# Editing a minibinder against an Oenococcus oeni thioesterase

The surface covered by this binder runs along the target's N-terminal helical stretch, where hydrophobic side chains lie among glutamates, and continues onto a neighbouring strand and the end of another helix. The target is a thioesterase domain-containing protein from Oenococcus oeni, and the binder is a 94-residue design with two long helices joined by a loop.

Target sequence: MNNELAFFLYVTNYIEVESKLLFMNVYDALKIRFVKIDKDQTILEIPITDAILQPAGIIHGGINAFMAEAAASIAAKENVSEDKTVLGLSVNTNQIRPVSLKTGNALQAVAIPEHRGRTTQVWSVKTYVDGIGKATTVSTVTLYIKDK

Starting binder: GEEEDSSEDREERAARIAELQKQKEMAMKIVRKKEAKLEEIEEEKKELKENNGDSKFAKYQLKKLDIKEKLVELIIRLAYDVIEELEKQIAELQ

Structures and outcomes here are all computed, with no experiment behind them. Each step edits the running best, initially the starting binder, and is compared with it.

## Step 1: K68F

K68F makes no predicted difference and is not kept. In binder helix 2, Lys68 only grazes the target's Phe23 and Asp28. The phenylalanine rests against target Ser19 instead, to no apparent benefit.

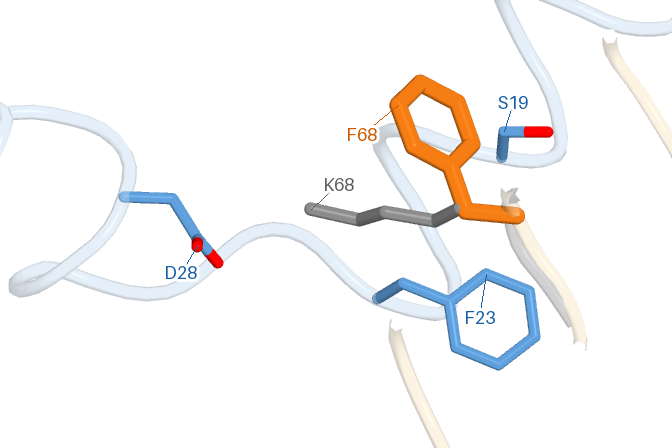
K68F near Ser19, Phe23 and Asp28, with the old side chain gray, the new one orange and target residues blue. Each close-up shows one of several predicted models, with close polar atoms joined by dashes; the text counts only contacts that most of the models share.

## Step 2: M26I

M26I outperforms in silico and becomes the running best. Met26, in binder helix 1, hardly reaches the target's Leu5, whereas isoleucine settles against it. A branched, less flexible side chain probably suits this hydrophobic spot. Binder Lys68 also gains contact with target Phe23.

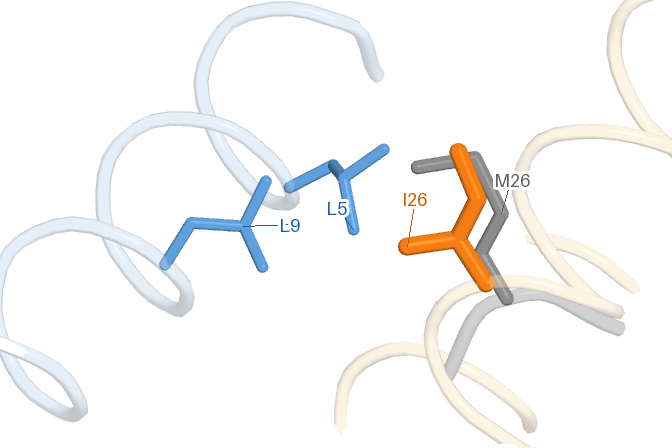
M26I beside the target's Leu5 and Leu9.

## Step 3: K34L, N51V, F57W, L71E

Together these bring a large predicted loss and are dropped. With no reliable pose, only the old contacts offer clues. K34L removes a salt bridge to target Glu16, L71E puts charge beside target Ile15, and F57W enlarges a ring nestled against target Phe34, Ile37 and Ile74. Binder Asn51 was peripheral.

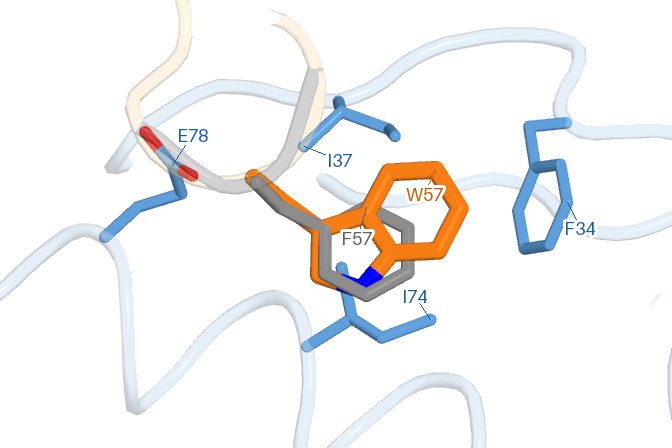
F57W with the target's Phe34, Ile37, Ile74 and Glu78.

## Step 4: Q23I, E47K, A58L

This set underperforms badly in silico and is discarded. No dependable pose emerges. In binder helix 1, Q23I gives up a hydrogen bond to target Asn2, and E47K turns the partner of target Arg33 positive, plausibly causing repulsion. A58L adds bulk near target Ile37.

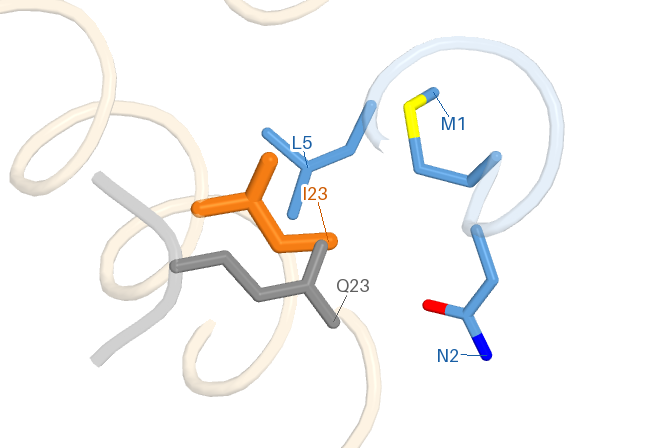
Q23I near the target's Met1, Asn2 and Leu5.

## Step 5: K34F, L48I, I75R

A large predicted loss rules out this trio, whose placement is uncertain. K34F forfeits the bridge to target Glu16, while I75R puts charge where binder helix 2 meets target Phe8, Thr12 and Ile15. Either could be costly. Binder Leu48 only skimmed target Phe34.

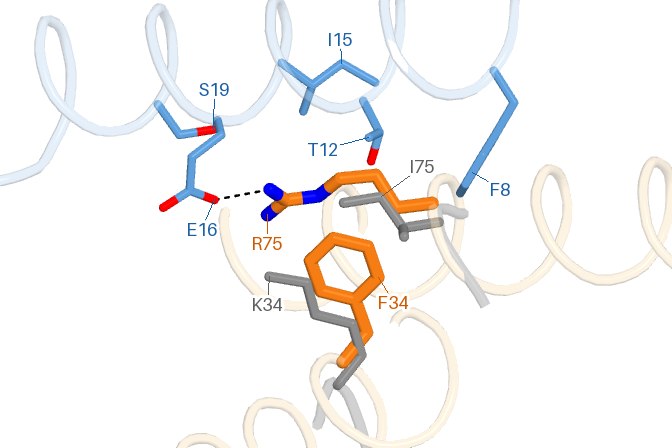
I75R and K34F with the target's Phe8, Thr12, Ile15 and Glu16.

## Step 6: V82T

V82T comes out level in silico, so the running best stands. Val82, in binder helix 2, touches target Leu5 and Phe8; threonine touches Glu4 and Phe8. Its similar shape probably lets it fit this partly polar edge.

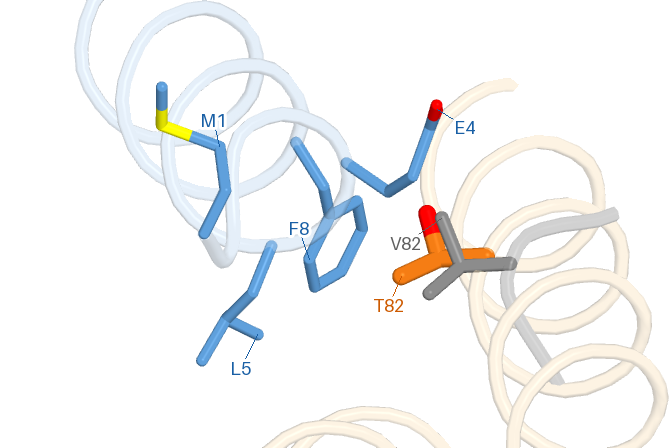
V82T near the target's Glu4, Leu5 and Phe8.

## Step 7: L78Q

L78Q is a predicted loss and is set aside. Both side chains lie against target Phe8 from binder helix 2, but glutamine may cover the ring less favorably in this setting. Binder Lys68 also loses contact with target Phe23.

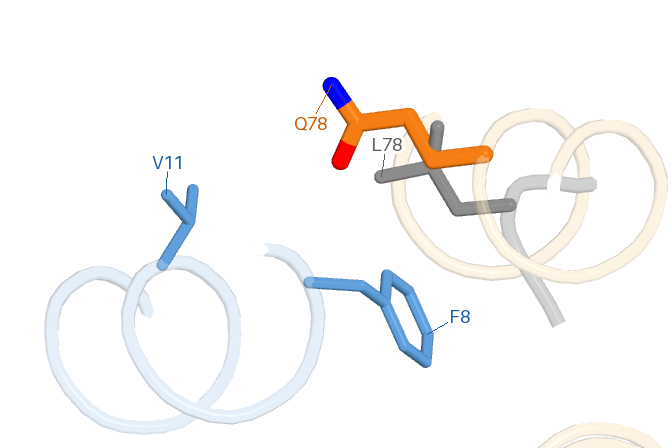
L78Q beside the target's Phe8 and Val11.

## Step 8: Q23E, L71V, I75W, A79V

The combination falls far behind in silico and is not retained. I75W and A79V add bulk against target Phe8, L71V shortens the reach toward target Ile15, and Q23E adds charge by target Asn2. Crowding is plausible, but there is no trustworthy pose to check.

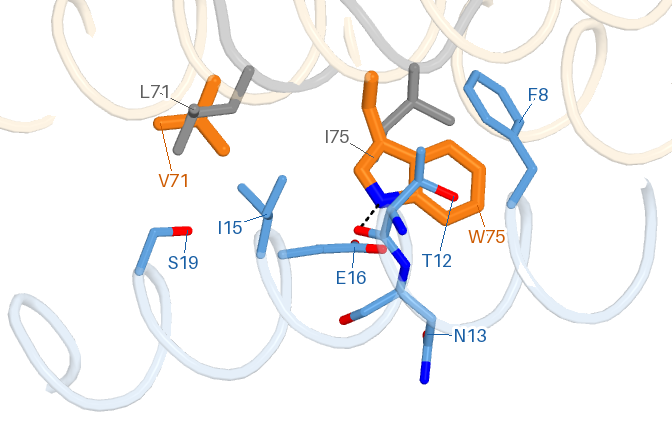
I75W and L71V with the target's Phe8, Thr12, Ile15 and Ser19.

## Step 9: I26Y

I26Y underperforms in silico, so isoleucine stays. The tyrosine keeps contact with target Leu5 and reaches Leu9 too. The added contact does not explain the loss, though the ring may fit less comfortably than a compact side chain.

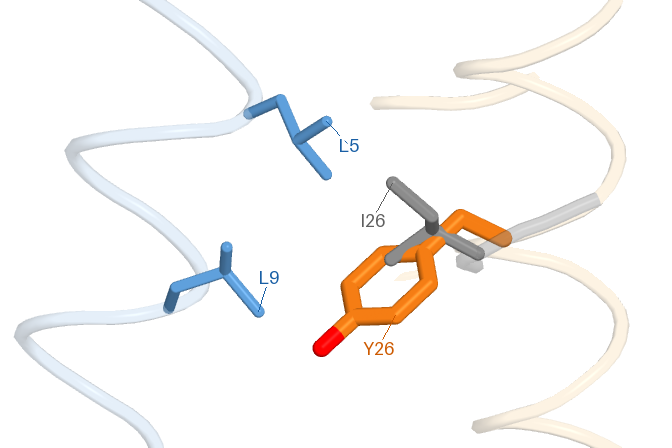
I26Y beside the target's Leu5 and Leu9.

## Step 10: Q23D, Q61L, L71M

These edits yield a predicted gain and all carry forward. Binder Asp23 hydrogen-bonds to the backbone of target Asn2, suiting a carboxylate near a helix's start. In binder helix 2, Leu61 offers target Phe34 a nonpolar neighbour, and Met71 extends the Ile15 contact to target Ser19. Their contributions cannot be separated.

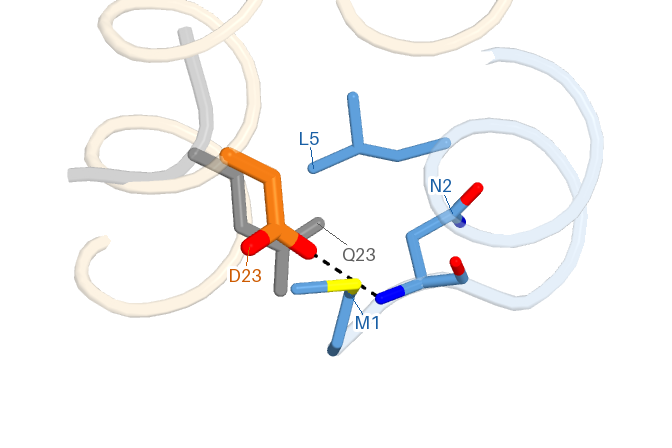
Q23D near the target's Met1, Asn2 and Leu5.

## Step 11: I26R, E47D, I75L, E85A

The result is a predicted loss, and none is kept. Binder Arg26 still meets target Leu5, but brings charge to a hydrophobic site. Binder Leu75 holds target Thr12 and Ile15 while losing Phe8. Binder Asp47 preserves the Arg33 bridge, and Ala85 removes a like charge near target Glu4, so the first two seem likelier causes.

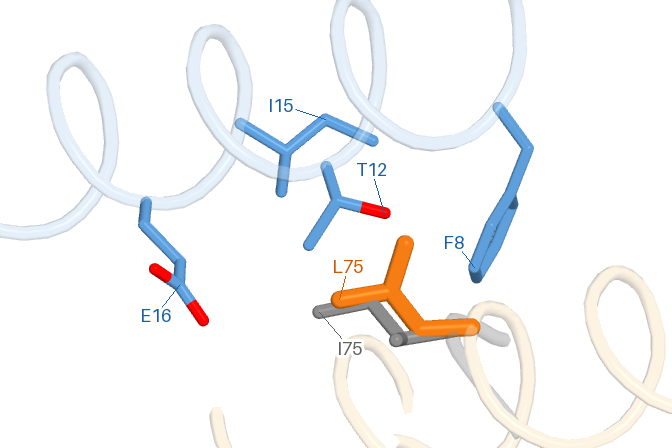
I75L with the target's Phe8, Thr12, Ile15 and Glu16.

## Step 12: E3P, F57Y, A79G

This variant outperforms in silico and takes over as the running best. Binder Tyr57 retains the contacts with target Phe34, Ile37, Ile74 and Glu78, though not Tyr27. Binder Gly79 withdraws from target Phe8 as binder Ala27 meets it, perhaps allowing closer seating. Binder Pro3 makes no lasting contact. The source of the gain is unclear.

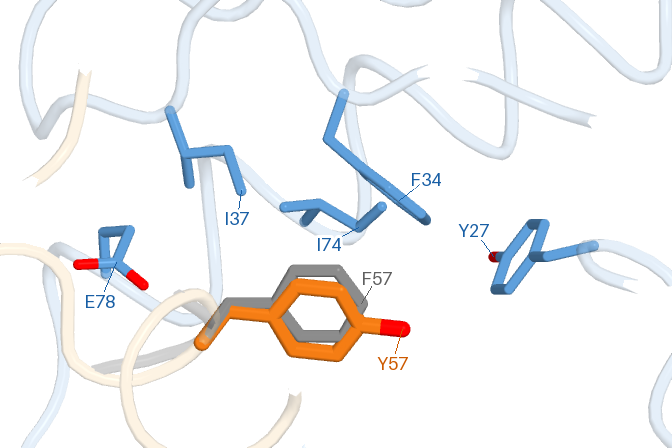
F57Y with the target's Tyr27, Phe34, Ile37, Ile74 and Glu78.

## Step 13: L65N, I67M, L78Q, V82T

These helix 2 edits give a predicted gain and join the running best. Binder Gln78 now spans target Phe7, Phe8 and Val11. Binder Met67 keeps target Phe23, Thr82 keeps Glu4 and Phe8, and Asn65 stays off the interface.

Elsewhere, binder Met71 gains target Leu22 and Phe23, and binder Leu86 meets Glu4, while binder Leu74 loses Ile15. Alone, on an earlier design, L78Q was a loss and V82T neutral, so their effects may depend on context, or the other edits may compensate.

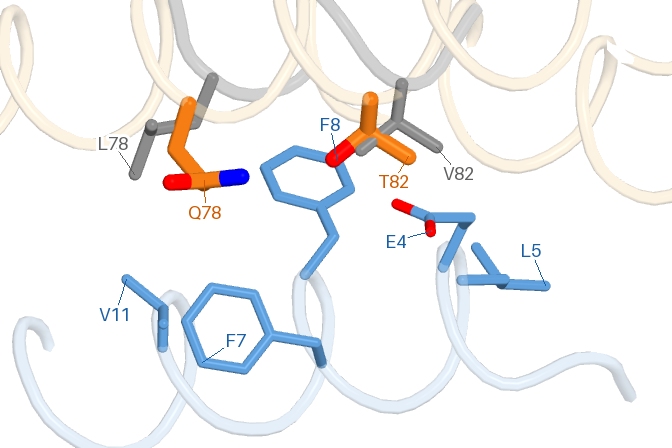
V82T and L78Q with the target's Glu4, Phe7, Phe8 and Val11.

## Step 14: E47Q

E47Q is a tie in silico, and glutamate stays. Glutamine gives up binder helix 1's salt bridge to target Arg33 and scarcely contacts it, suggesting that this bridge contributes little.

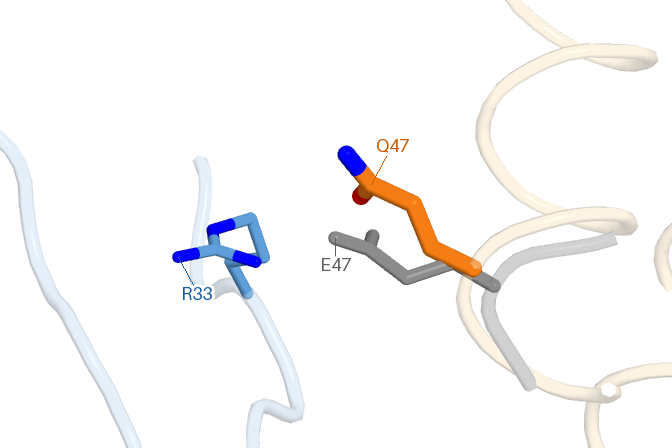
E47Q beside the target's Arg33.

## Step 15: T82Y, L86R, Q89K

The trio underperforms in silico and is left behind. Late in binder helix 2, Arg86 and Lys89 form salt bridges with target Glu4, and Tyr82 adds target Leu5. However, binder Asp23 loses its bond to the Asn2 backbone, Met71 loses target Leu22, and Ile75 loses Phe8. Binder Leu74 regains Ile15, but the larger side chains may unsettle the overall fit.

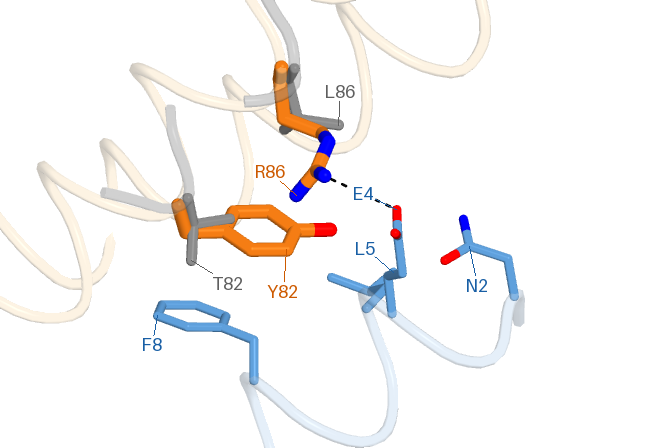
T82Y and L86R with the target's Asn2, Glu4, Leu5 and Phe8.

## Step 16: K29S, N52V, L74A

A predicted loss leaves the running best unchanged. In the binder's loop, Val52 adds contact with target Phe34 but cannot make asparagine's hydrogen bond to the Ile37 backbone. Binder Ser55 and Lys64 also lose hydrogen bonds, and Met71 loses target Leu22. Binder positions 29 and 74 make little or no contact, making N52V the likeliest cause, though it is not isolated.

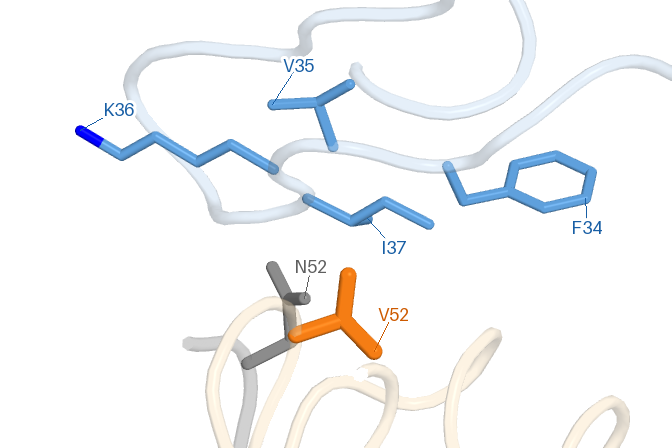
N52V with the target's Phe34, Val35, Lys36 and Ile37.

## Step 17: S55N, K64M, K68N, G79D

This set brings a large predicted loss and is dropped, with no convincing pose. Both binder lysines had leaned on target Phe23 and formed salt bridges with Asp28, which their neutral replacements cannot make. S55N alters a hydrogen-bond partner of target Glu78, and G79D puts charge beside target Phe8. Any could contribute.

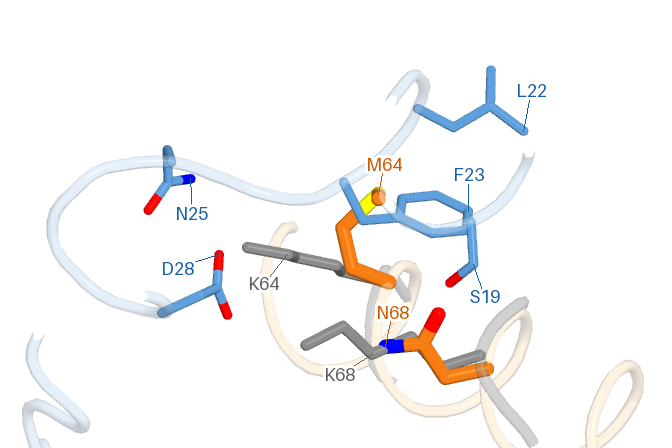
K64M and K68N, laid onto the earlier design's pose, near the target's Leu22, Phe23 and Asp28.

## The resulting design

The overall best comes from step 13 and includes the edits of steps 2, 10 and 12. It far outperforms the start in silico, with a confidently predicted interface.

Final binder: GEPEDSSEDREERAARIAELQKDKEIAMKIVRKKEAKLEEIEEEKKELKENNGDSKYAKYLLKKNDMKEKMVELIIRQGYDTIEELEKQIAELQ

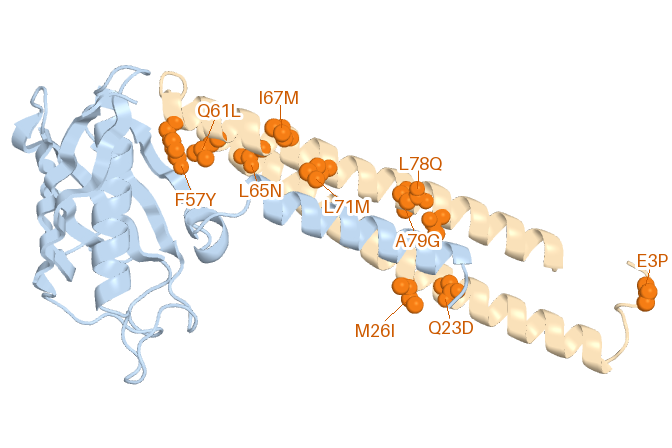
The final complex, with the target pale blue, the binder pale orange and side chains that differ from the start as orange spheres.

## What this target wants

The predictions favor modestly sized nonpolar side chains along the target's N-terminal helical face: binder Ile26 against Leu5, Ile30 and Ile75 around Phe8, and Met67 and Met71 covering the stretch from Ile15 to Phe23. Binder position 79 is small in the favored designs, while 82 accepts valine or threonine. Near target Phe34, they carry leucine at 61 and phenylalanine or tyrosine at 57.

Polar contacts frame this core in the models: binder Asp23 with target Asn2, Lys34 with Glu16, Asn52 with the Ile37 backbone, Ser55 and Lys56 around Glu78, and Lys64 and Lys68 with Asp28. Most were tested only in groups or not at all, and the bridge from binder Glu47 appears dispensable.

The predictions discourage tyrosine at binder position 26 and, less certainly, charge at 26, 71, 75 or 79 and extra bulk around target Phe8. Additional contacts alone do not ensure a predicted gain, especially when existing ones are lost.